# Shaping a minibinder against a minor capsid protein

The target was a minor capsid protein from Eubacteriales, or possibly one domain of it: MSIIKALQDYLKTYGGMDMRPISEVLTDQTRENASSYALAPSGNGKTVTDIVGNKTFENNYVFYAKEAVADEIDRQENYDFLEDLSDWLDEQNDAGNLPELPGQYEAESLEVSNVLLFDIDEDGTGLYQVQIKLILTKKKG

The starting binder had 65 residues: SNEAEALEKQIENAPPEERQYYIAKYILYVIKDNKEELLKTGQITEEEAEEVEEALEKYIEDLKQ

Structure prediction before any mutation:
């Protein structure tokens, strides 16, 4: 199991979302009212060394939500859902309820940022993005 | 400050019909540029990377018409 799959499984616990491979979400031309979600790595992750020399990794991801958008009510509902997801992630982080990572990795925190809304085709489909940063450490083997 | 940042700006500025193209290019760039590190640290598997790369490369090529 990969770290990204572990994070995906964690996100699925919020409302049973239909999480799919990012390639399928982007290339899928399914009709309106189909909701699909994917997680993909984003750029500029880094390693941070703490004051005692332990290494901490900062992994950046984007959560993509593809939604049909027939009108402004749908747009508001989609935005509200993603804000609720972002709030849920903040609450889980504050409570210490973090993803269970594979191997020797341990999650330390999740940071959630901007919900971005884009129309992506002429059929009234939107693609929404939630930026996620996972802070994690590697346990000693 | 890098190619990933340029693609992010292209996604933001593109008309709707072009956004998925630039998002696909962005994801593909991130995977290709960081593949060795992503695999070494267990972030993704080789099978996951190859599946996404193949699908996105085909999608991008089909759009270039």

The site combined nonpolar side chains, including target Ile22, Leu26, Tyr64 and Phe118, with polar groups such as target Ser2 and Asn59. The binder met it through its second helix, its third helix and the loop between them. Every structure and effect described here came from a computer prediction, not from measurement. Each candidate carried one swap in the binder and was compared with the best design so far.

## The loop and the helix ends

Gln43, in the binder's loop, lay against target Asn59 and shared a backbone hydrogen bond with target Ile4. With Gln43→Arg in place, predicted binding fell sharply. The complex could not be modelled with confidence, so a poor fit for the long, charged side chain was only a guess.

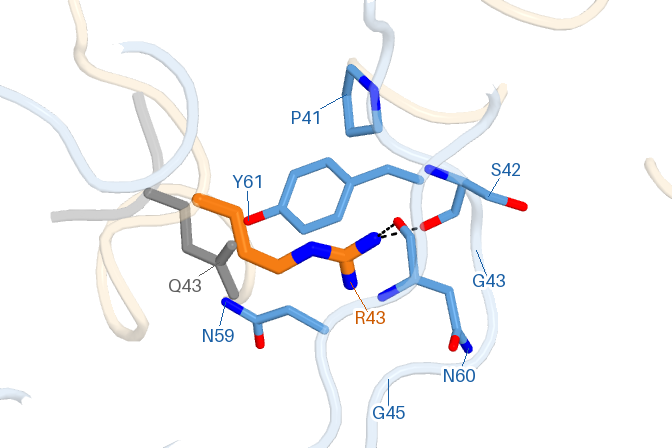
Gln43→Arg near target Pro41, Asn59 and Tyr61, with the old side chain gray, the new one orange and target residues blue. Each close-up shows one of several predicted models, with close polar atoms joined by dashes; the text follows the consensus of the predictions, so the two can differ.

Pro16→Trp enlarged a residue at the start of the binder's second helix that touched target Ile120. The swap weakened the predicted interaction. Tryptophan still reached Ile120, so the contacts did not explain the loss, although proline's compact, rigid ring may have suited the first turn of the helix better.

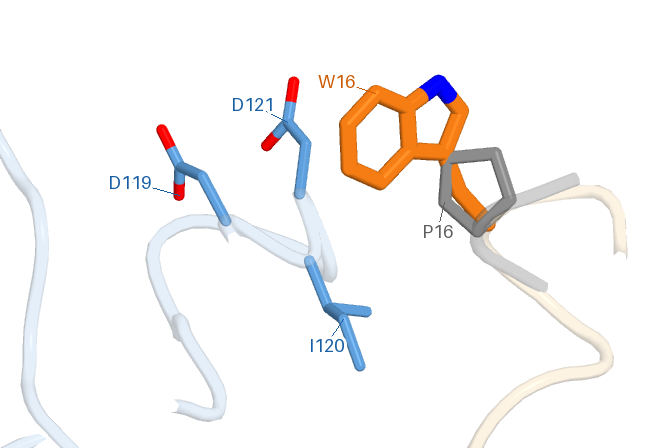
Pro16→Trp beside target Asp119, Ile120 and Asp121.

Gln43→Leu replaced the loop amide next to target Asn59 with a branched hydrocarbon. With leucine installed, the candidate was predicted to be a far inferior binder. No reliable arrangement of the two chains emerged. Since a charged and a nonpolar replacement had fared alike, shape or bulk seemed a likelier cause than polarity.

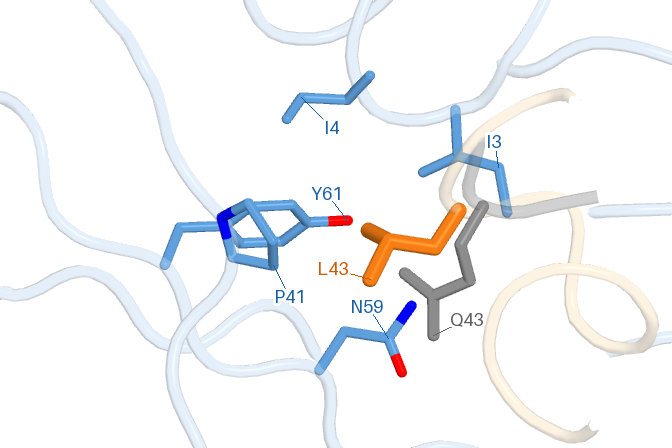
Gln43→Leu among target Ile3, Ile4, Asn59 and Tyr61.

Tyr59, on the binder's third helix, rested on target Thr27. With Tyr59→His in place, computed binding dropped. Histidine kept that contact, but binder Pro16 left target Ile120, and binder Gln20 lost its hydrogen bond to target Lys66. The smaller, more polar ring may have let this end of the binder shift.

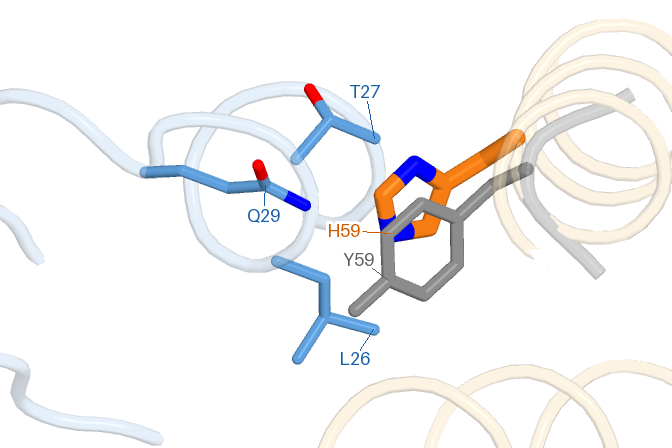
Tyr59→His near target Leu26, Thr27 and Gln29.

Arg19→Lys altered a second-helix side chain that lay against target Phe118. The point to note was that it left the predicted interaction essentially alone. Lysine met the same ring, suggesting that either long, positively charged side chain could serve beside this aromatic group. Arginine was retained.

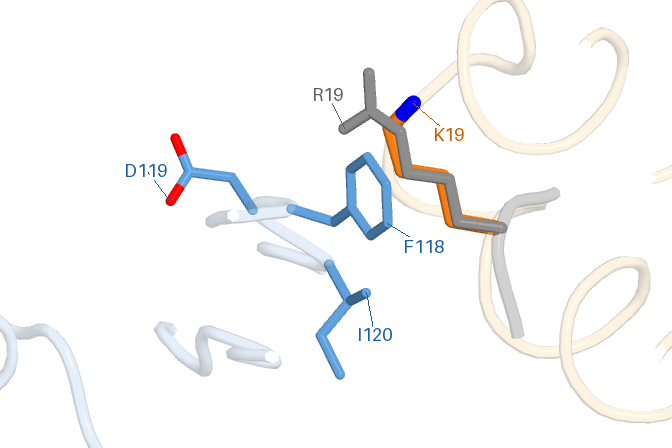
Arg19→Lys beside target Phe118, Asp119 and Ile120.

Nearby, binder Glu17 had no consistent contact with the target. With Glu17→Ser installed, the candidate was modelled as a roughly equivalent binder. Serine only grazed target Ile120, so the position appeared to contribute little in this setting. The starting sequence remained the best design so far.

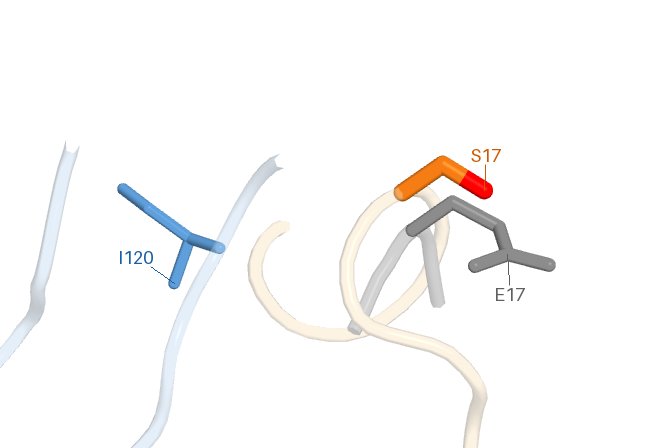
Glu17→Ser near target Ile120.

Gln43→Ala cut the loop side chain beside target Asn59 down to a methyl group. With alanine in place, predicted binding rose, and the swap was carried forward. Ala43 still touched Asn59, and its backbone now formed a hydrogen bond with target Tyr61 instead of target Ile4.

The surroundings changed too. The backbone of binder Thr41 switched its hydrogen bond from target Tyr105 to Asn59, and binder Gly42 lost its bond to target Ile3. Binder Ile31 and Glu37 gained contacts with target Pro41 and Gly45, respectively. A small side chain probably let the loop settle in a way that glutamine, arginine and leucine could not.

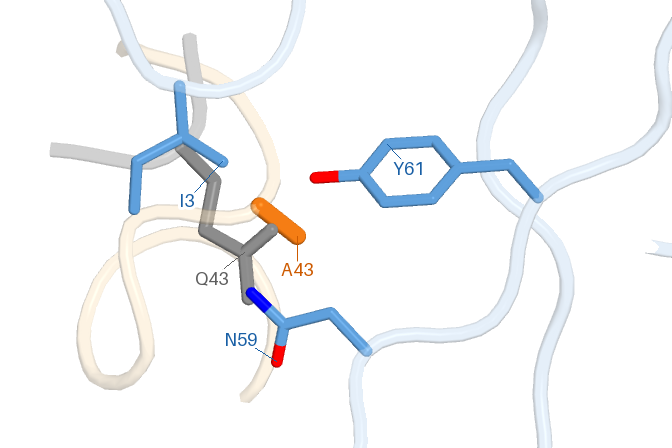
Gln43→Ala with target Ile3, Asn59 and Tyr61.

## Polar residues flanking the loop

Glu37→Gln removed the charge from the second-helix residue that now touched target Gly45. The swap made no appreciable difference to the computed interaction and was not kept. Glutamine formed a hydrogen bond to the Gly45 backbone, but such a bond may do little more than replace one with water.

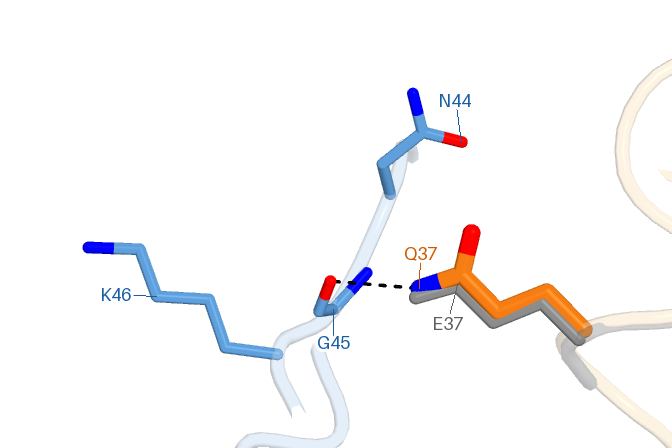
Glu37→Gln alongside target Asn44, Gly45 and Lys46.

Glu48, on the binder's third helix, made a hydrogen bond to target Ser2. With Glu48→Gln installed, the candidate was expected to be a much poorer binder. Its placement on the target was too uncertain to interpret. Because the two side chains are nearly the same size, the result suggested a need for the charged carboxylate, a stronger hydrogen bond acceptor than an amide.

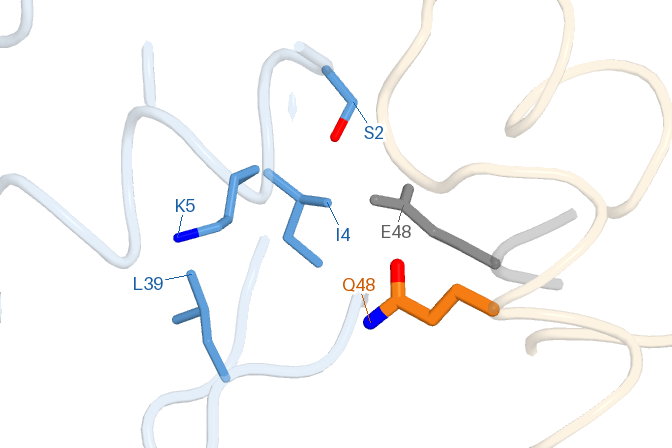
Glu48→Gln near target Ser2, Ile4 and Lys5.

Thr41, at the end of the binder's second helix, touched target Phe57 and bonded to target Asn59 through both backbone and side chain. With Thr41→Asn in place, predicted binding stayed level. Asparagine traded the side-chain hydrogen bond for one to target Thr47, while binder Glu12 and Arg19 lost contact with target Phe118. Gains and losses may have cancelled, and threonine stayed.

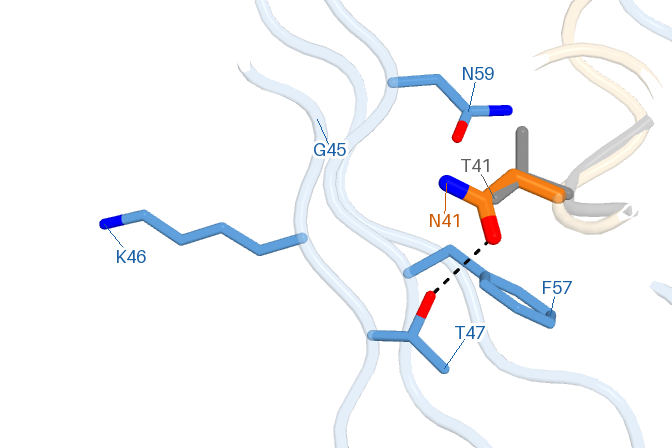
Thr41→Asn among target Thr47, Phe57 and Asn59.

## The face of the second helix

Leu38→Phe put an aromatic ring where the binder's leucine had rested on target Pro41. This swap strengthened the predicted interaction and joined Ala43 in the best design so far. Phenylalanine covered both Pro41 and target Ser42, although binder Ile31 and Glu37 gave up their contacts with target Pro41 and Gly45. The broad, flat ring probably suited a stretch of target whose compact side chains left the backbone accessible.

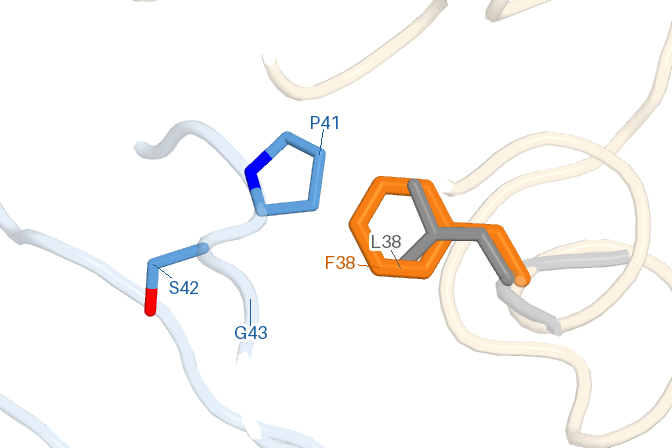
Leu38→Phe beside target Pro41, Ser42 and Gly43.

Binder Ile27 sat in the middle of the helix, against target Ile22, Ala40 and Tyr64. With Ile27→Leu installed, the candidate was predicted to bind about as well. Leucine kept the first two contacts and exchanged Tyr64 for target Leu26. This nonpolar patch apparently accepted either branching pattern, and isoleucine was retained.

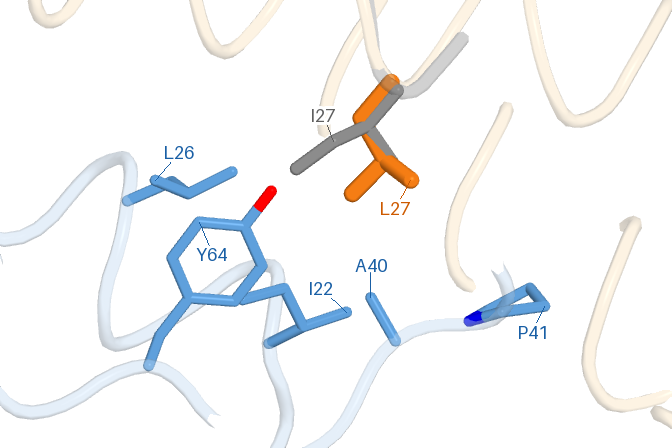
Ile27→Leu among target Ile22, Leu26, Ala40 and Tyr64.

Binder Arg19 lay on target Phe118 and by now also donated a hydrogen bond to the backbone of target Asp119. With Arg19→Glu in place, computed binding fell steeply. There was no dependable model of the complex to inspect. Unlike arginine and lysine, however, glutamate could not donate such a bond, and it may have been repelled by target Asp119 and Asp121.

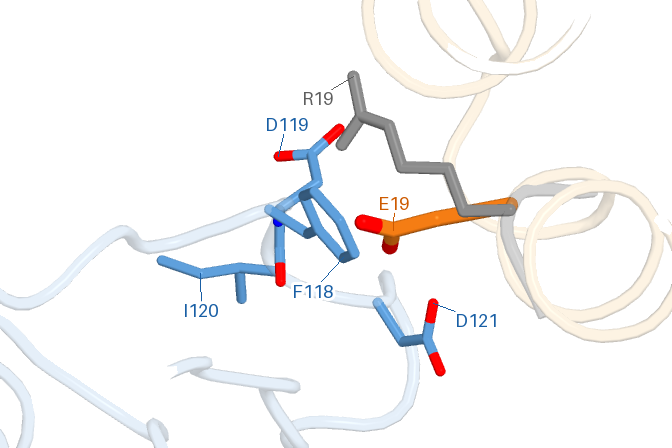
Arg19→Glu near target Phe118, Asp119 and Asp121.

## The target's amino terminus and its Pro41 region

Glu48→Asp shortened the binder's hydrogen bond partner for target Ser2 by one carbon while preserving its charge. The notable result was a greatly weakened predicted interaction. Aspartate only brushed target Ser2 and Ile4, and a new contact between binder Thr45 and Ser2 did not compensate. Taken with the glutamine candidate, this implied that the position needed reach as well as charge.

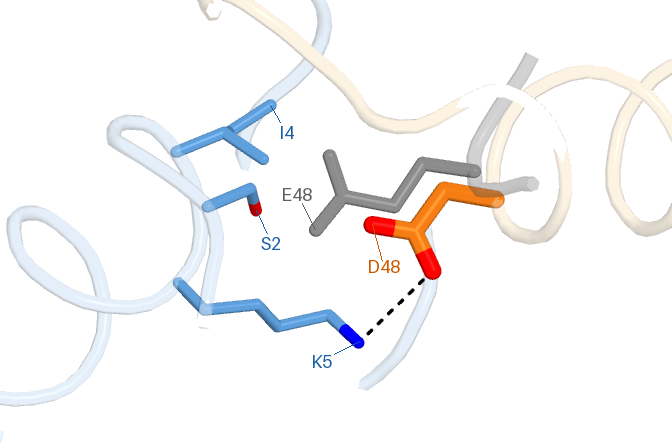
Glu48→Asp with target Ser2, Ile4 and Lys5.

Asn34, on the binder's second helix, made only glancing contact with target Gly43. With Asn34→Tyr installed, the candidate was modelled as an inferior binder. Tyrosine lay more fully against Gly43, so the contacts offered no clear explanation for the decline.

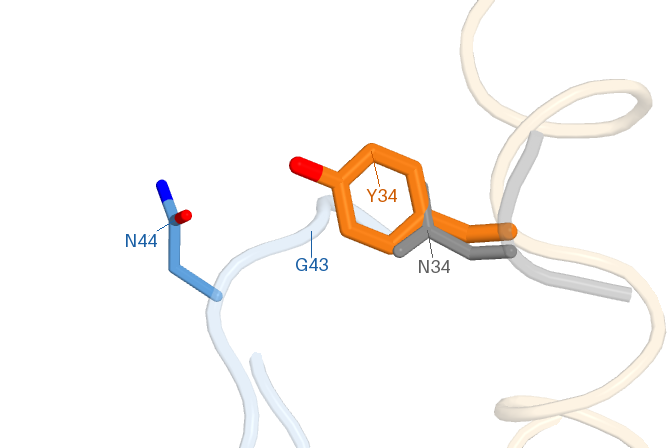
Asn34→Tyr beside target Gly43 and Asn44.

Glu48→Leu exchanged the binder carboxylate that bonded to target Ser2 for a nonpolar group. With leucine in place, predicted binding dropped a long way. Leucine leaned on target Ile4, but the Ser2 bond disappeared, as did the bond from the backbone of binder Thr41 to target Asn59. Hydrophobic contact seemed unable to replace a well-placed carboxylate.

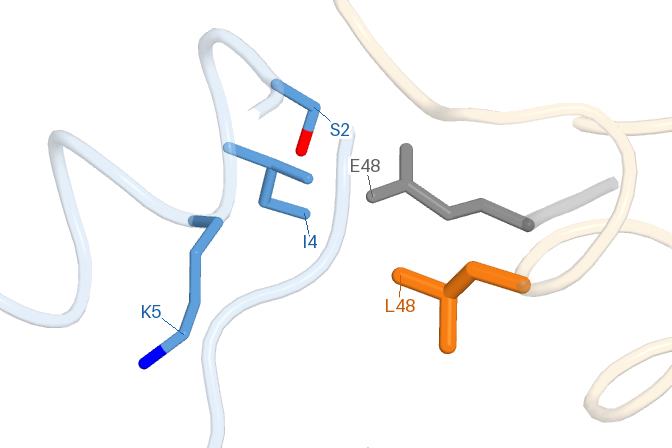
Glu48→Leu near target Ser2, Ile4 and Lys5.

Phe38→Ala removed the binder ring that covered target Pro41 and Ser42. The swap severely weakened the computed interaction. Alanine scarcely reached Pro41, and despite a few new contacts elsewhere, binder Pro16 and Arg19 lost their hold on target residues Phe118 to Ile120. The order of alanine, leucine and phenylalanine suggested that greater nonpolar bulk here helped seat the whole helix.

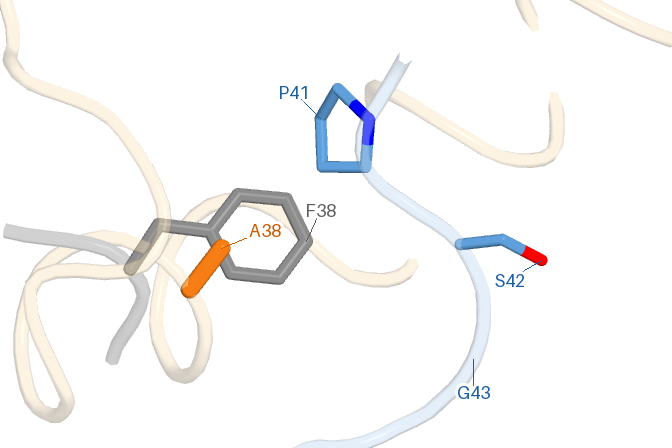
Phe38→Ala with target Pro41, Ser42 and Gly43.

## The target's acidic loop

Binder Gln20 touched target Ile120 and made hydrogen bonds to target Lys66 and the backbone of target Leu26. With Gln20→Arg installed, the candidate was predicted to be a superior binder, and it became the best design so far. Arginine kept the Leu26 bond and the Ile120 contact, lay along target Leu26 and Gln29, and formed a salt bridge with target Asp121. Its length and complementary charge probably outweighed losing both the Lys66 bond and a contact between binder Ile23 and target Leu127.

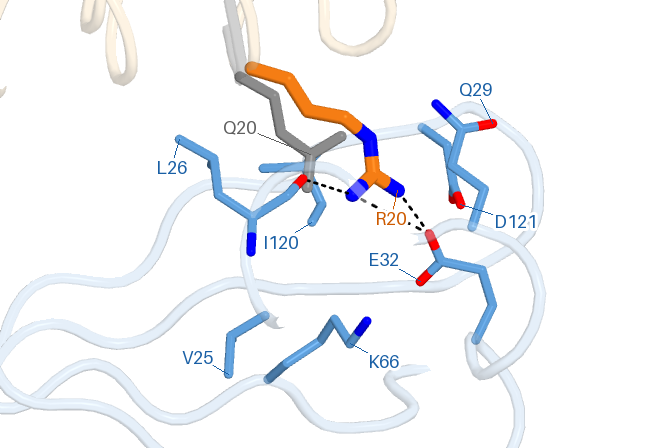
Gln20→Arg among target Leu26, Gln29, Lys66, Ile120 and Asp121.

Glu17→Ser was then tried in this new background, where the binder's glutamate sat close to the like-charged target Glu122. With serine in place, predicted binding fell. Serine hardly met Glu122, binder Pro16 lost target Asp119 and Asp121, and binder Arg20 lost target Ile120, while binder Ile23 and Ile27 gained target Tyr64 and Ala40, respectively. A looser fit against the acidic loop may have cost more than any relief of repulsion gained. The same swap had been neutral earlier, so its effect appeared to depend on the surrounding sequence.

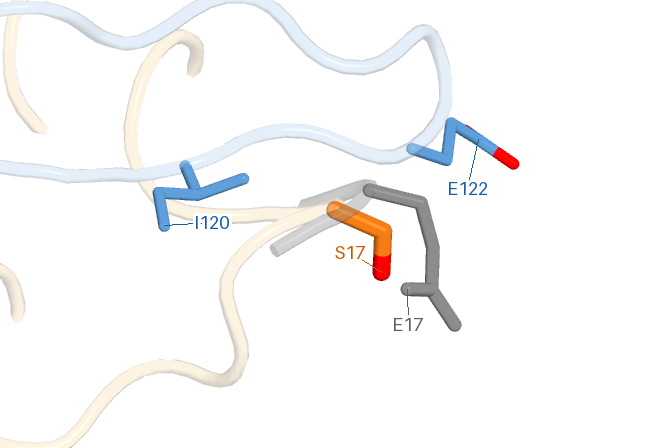
Glu17→Ser near target Ile120 and Glu122.

## The interface as a whole

The best design overall carried Gln20→Arg, Leu38→Phe and Gln43→Ala. It had a confidently modelled interface and was predicted to bind far better than the starting binder.

Its sequence was: SNEAEALEKQIENAPPEERRYYIAKYILYVIKDNKEEFLKTGAITEEEAEEVEEALEKYIEDLKQ

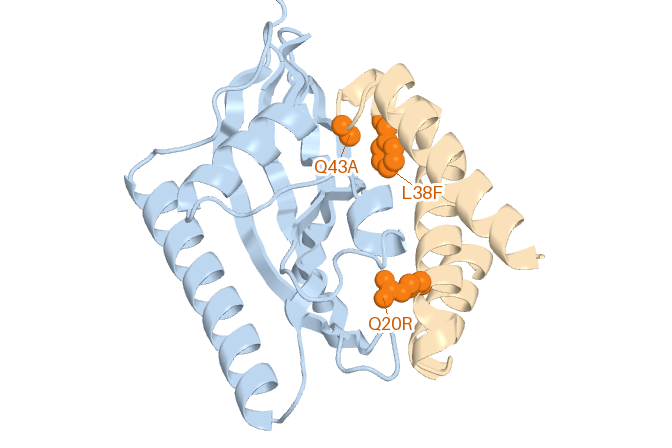
The final complex, with the target pale blue, the binder pale orange and the side chains that differ from the start shown as orange spheres.

The predictions favored a binder with nonpolar contacts along the middle of the interface and specific chemistry around them. Binder Ile23, Ile27, Val52 and Leu56 covered target Ile22, Ser23, Leu26 and Tyr64, though only position 27 was varied, and it accepted leucine too. Toward the target's acidic loop, the favored binder residues were proline over tryptophan at 16, a long positive side chain at 19 and arginine at 20, within reach of target Asp121. Elsewhere, the predictions preferred a broad aromatic ring at 38 over target Pro41 and Ser42, a small side chain at 43 beside target Asn59, and glutamate at 48 to bond with target Ser2.

The largest predicted penalties came from a negative charge at binder position 19, alanine at 38, arginine or leucine at 43, and every tested replacement of Glu48, even the conservative ones. Tyrosine at 34, histidine at 59 and, in the improved background, serine at 17 were also disfavored, while new hydrogen bonds from positions 37 and 41 brought no predicted gain.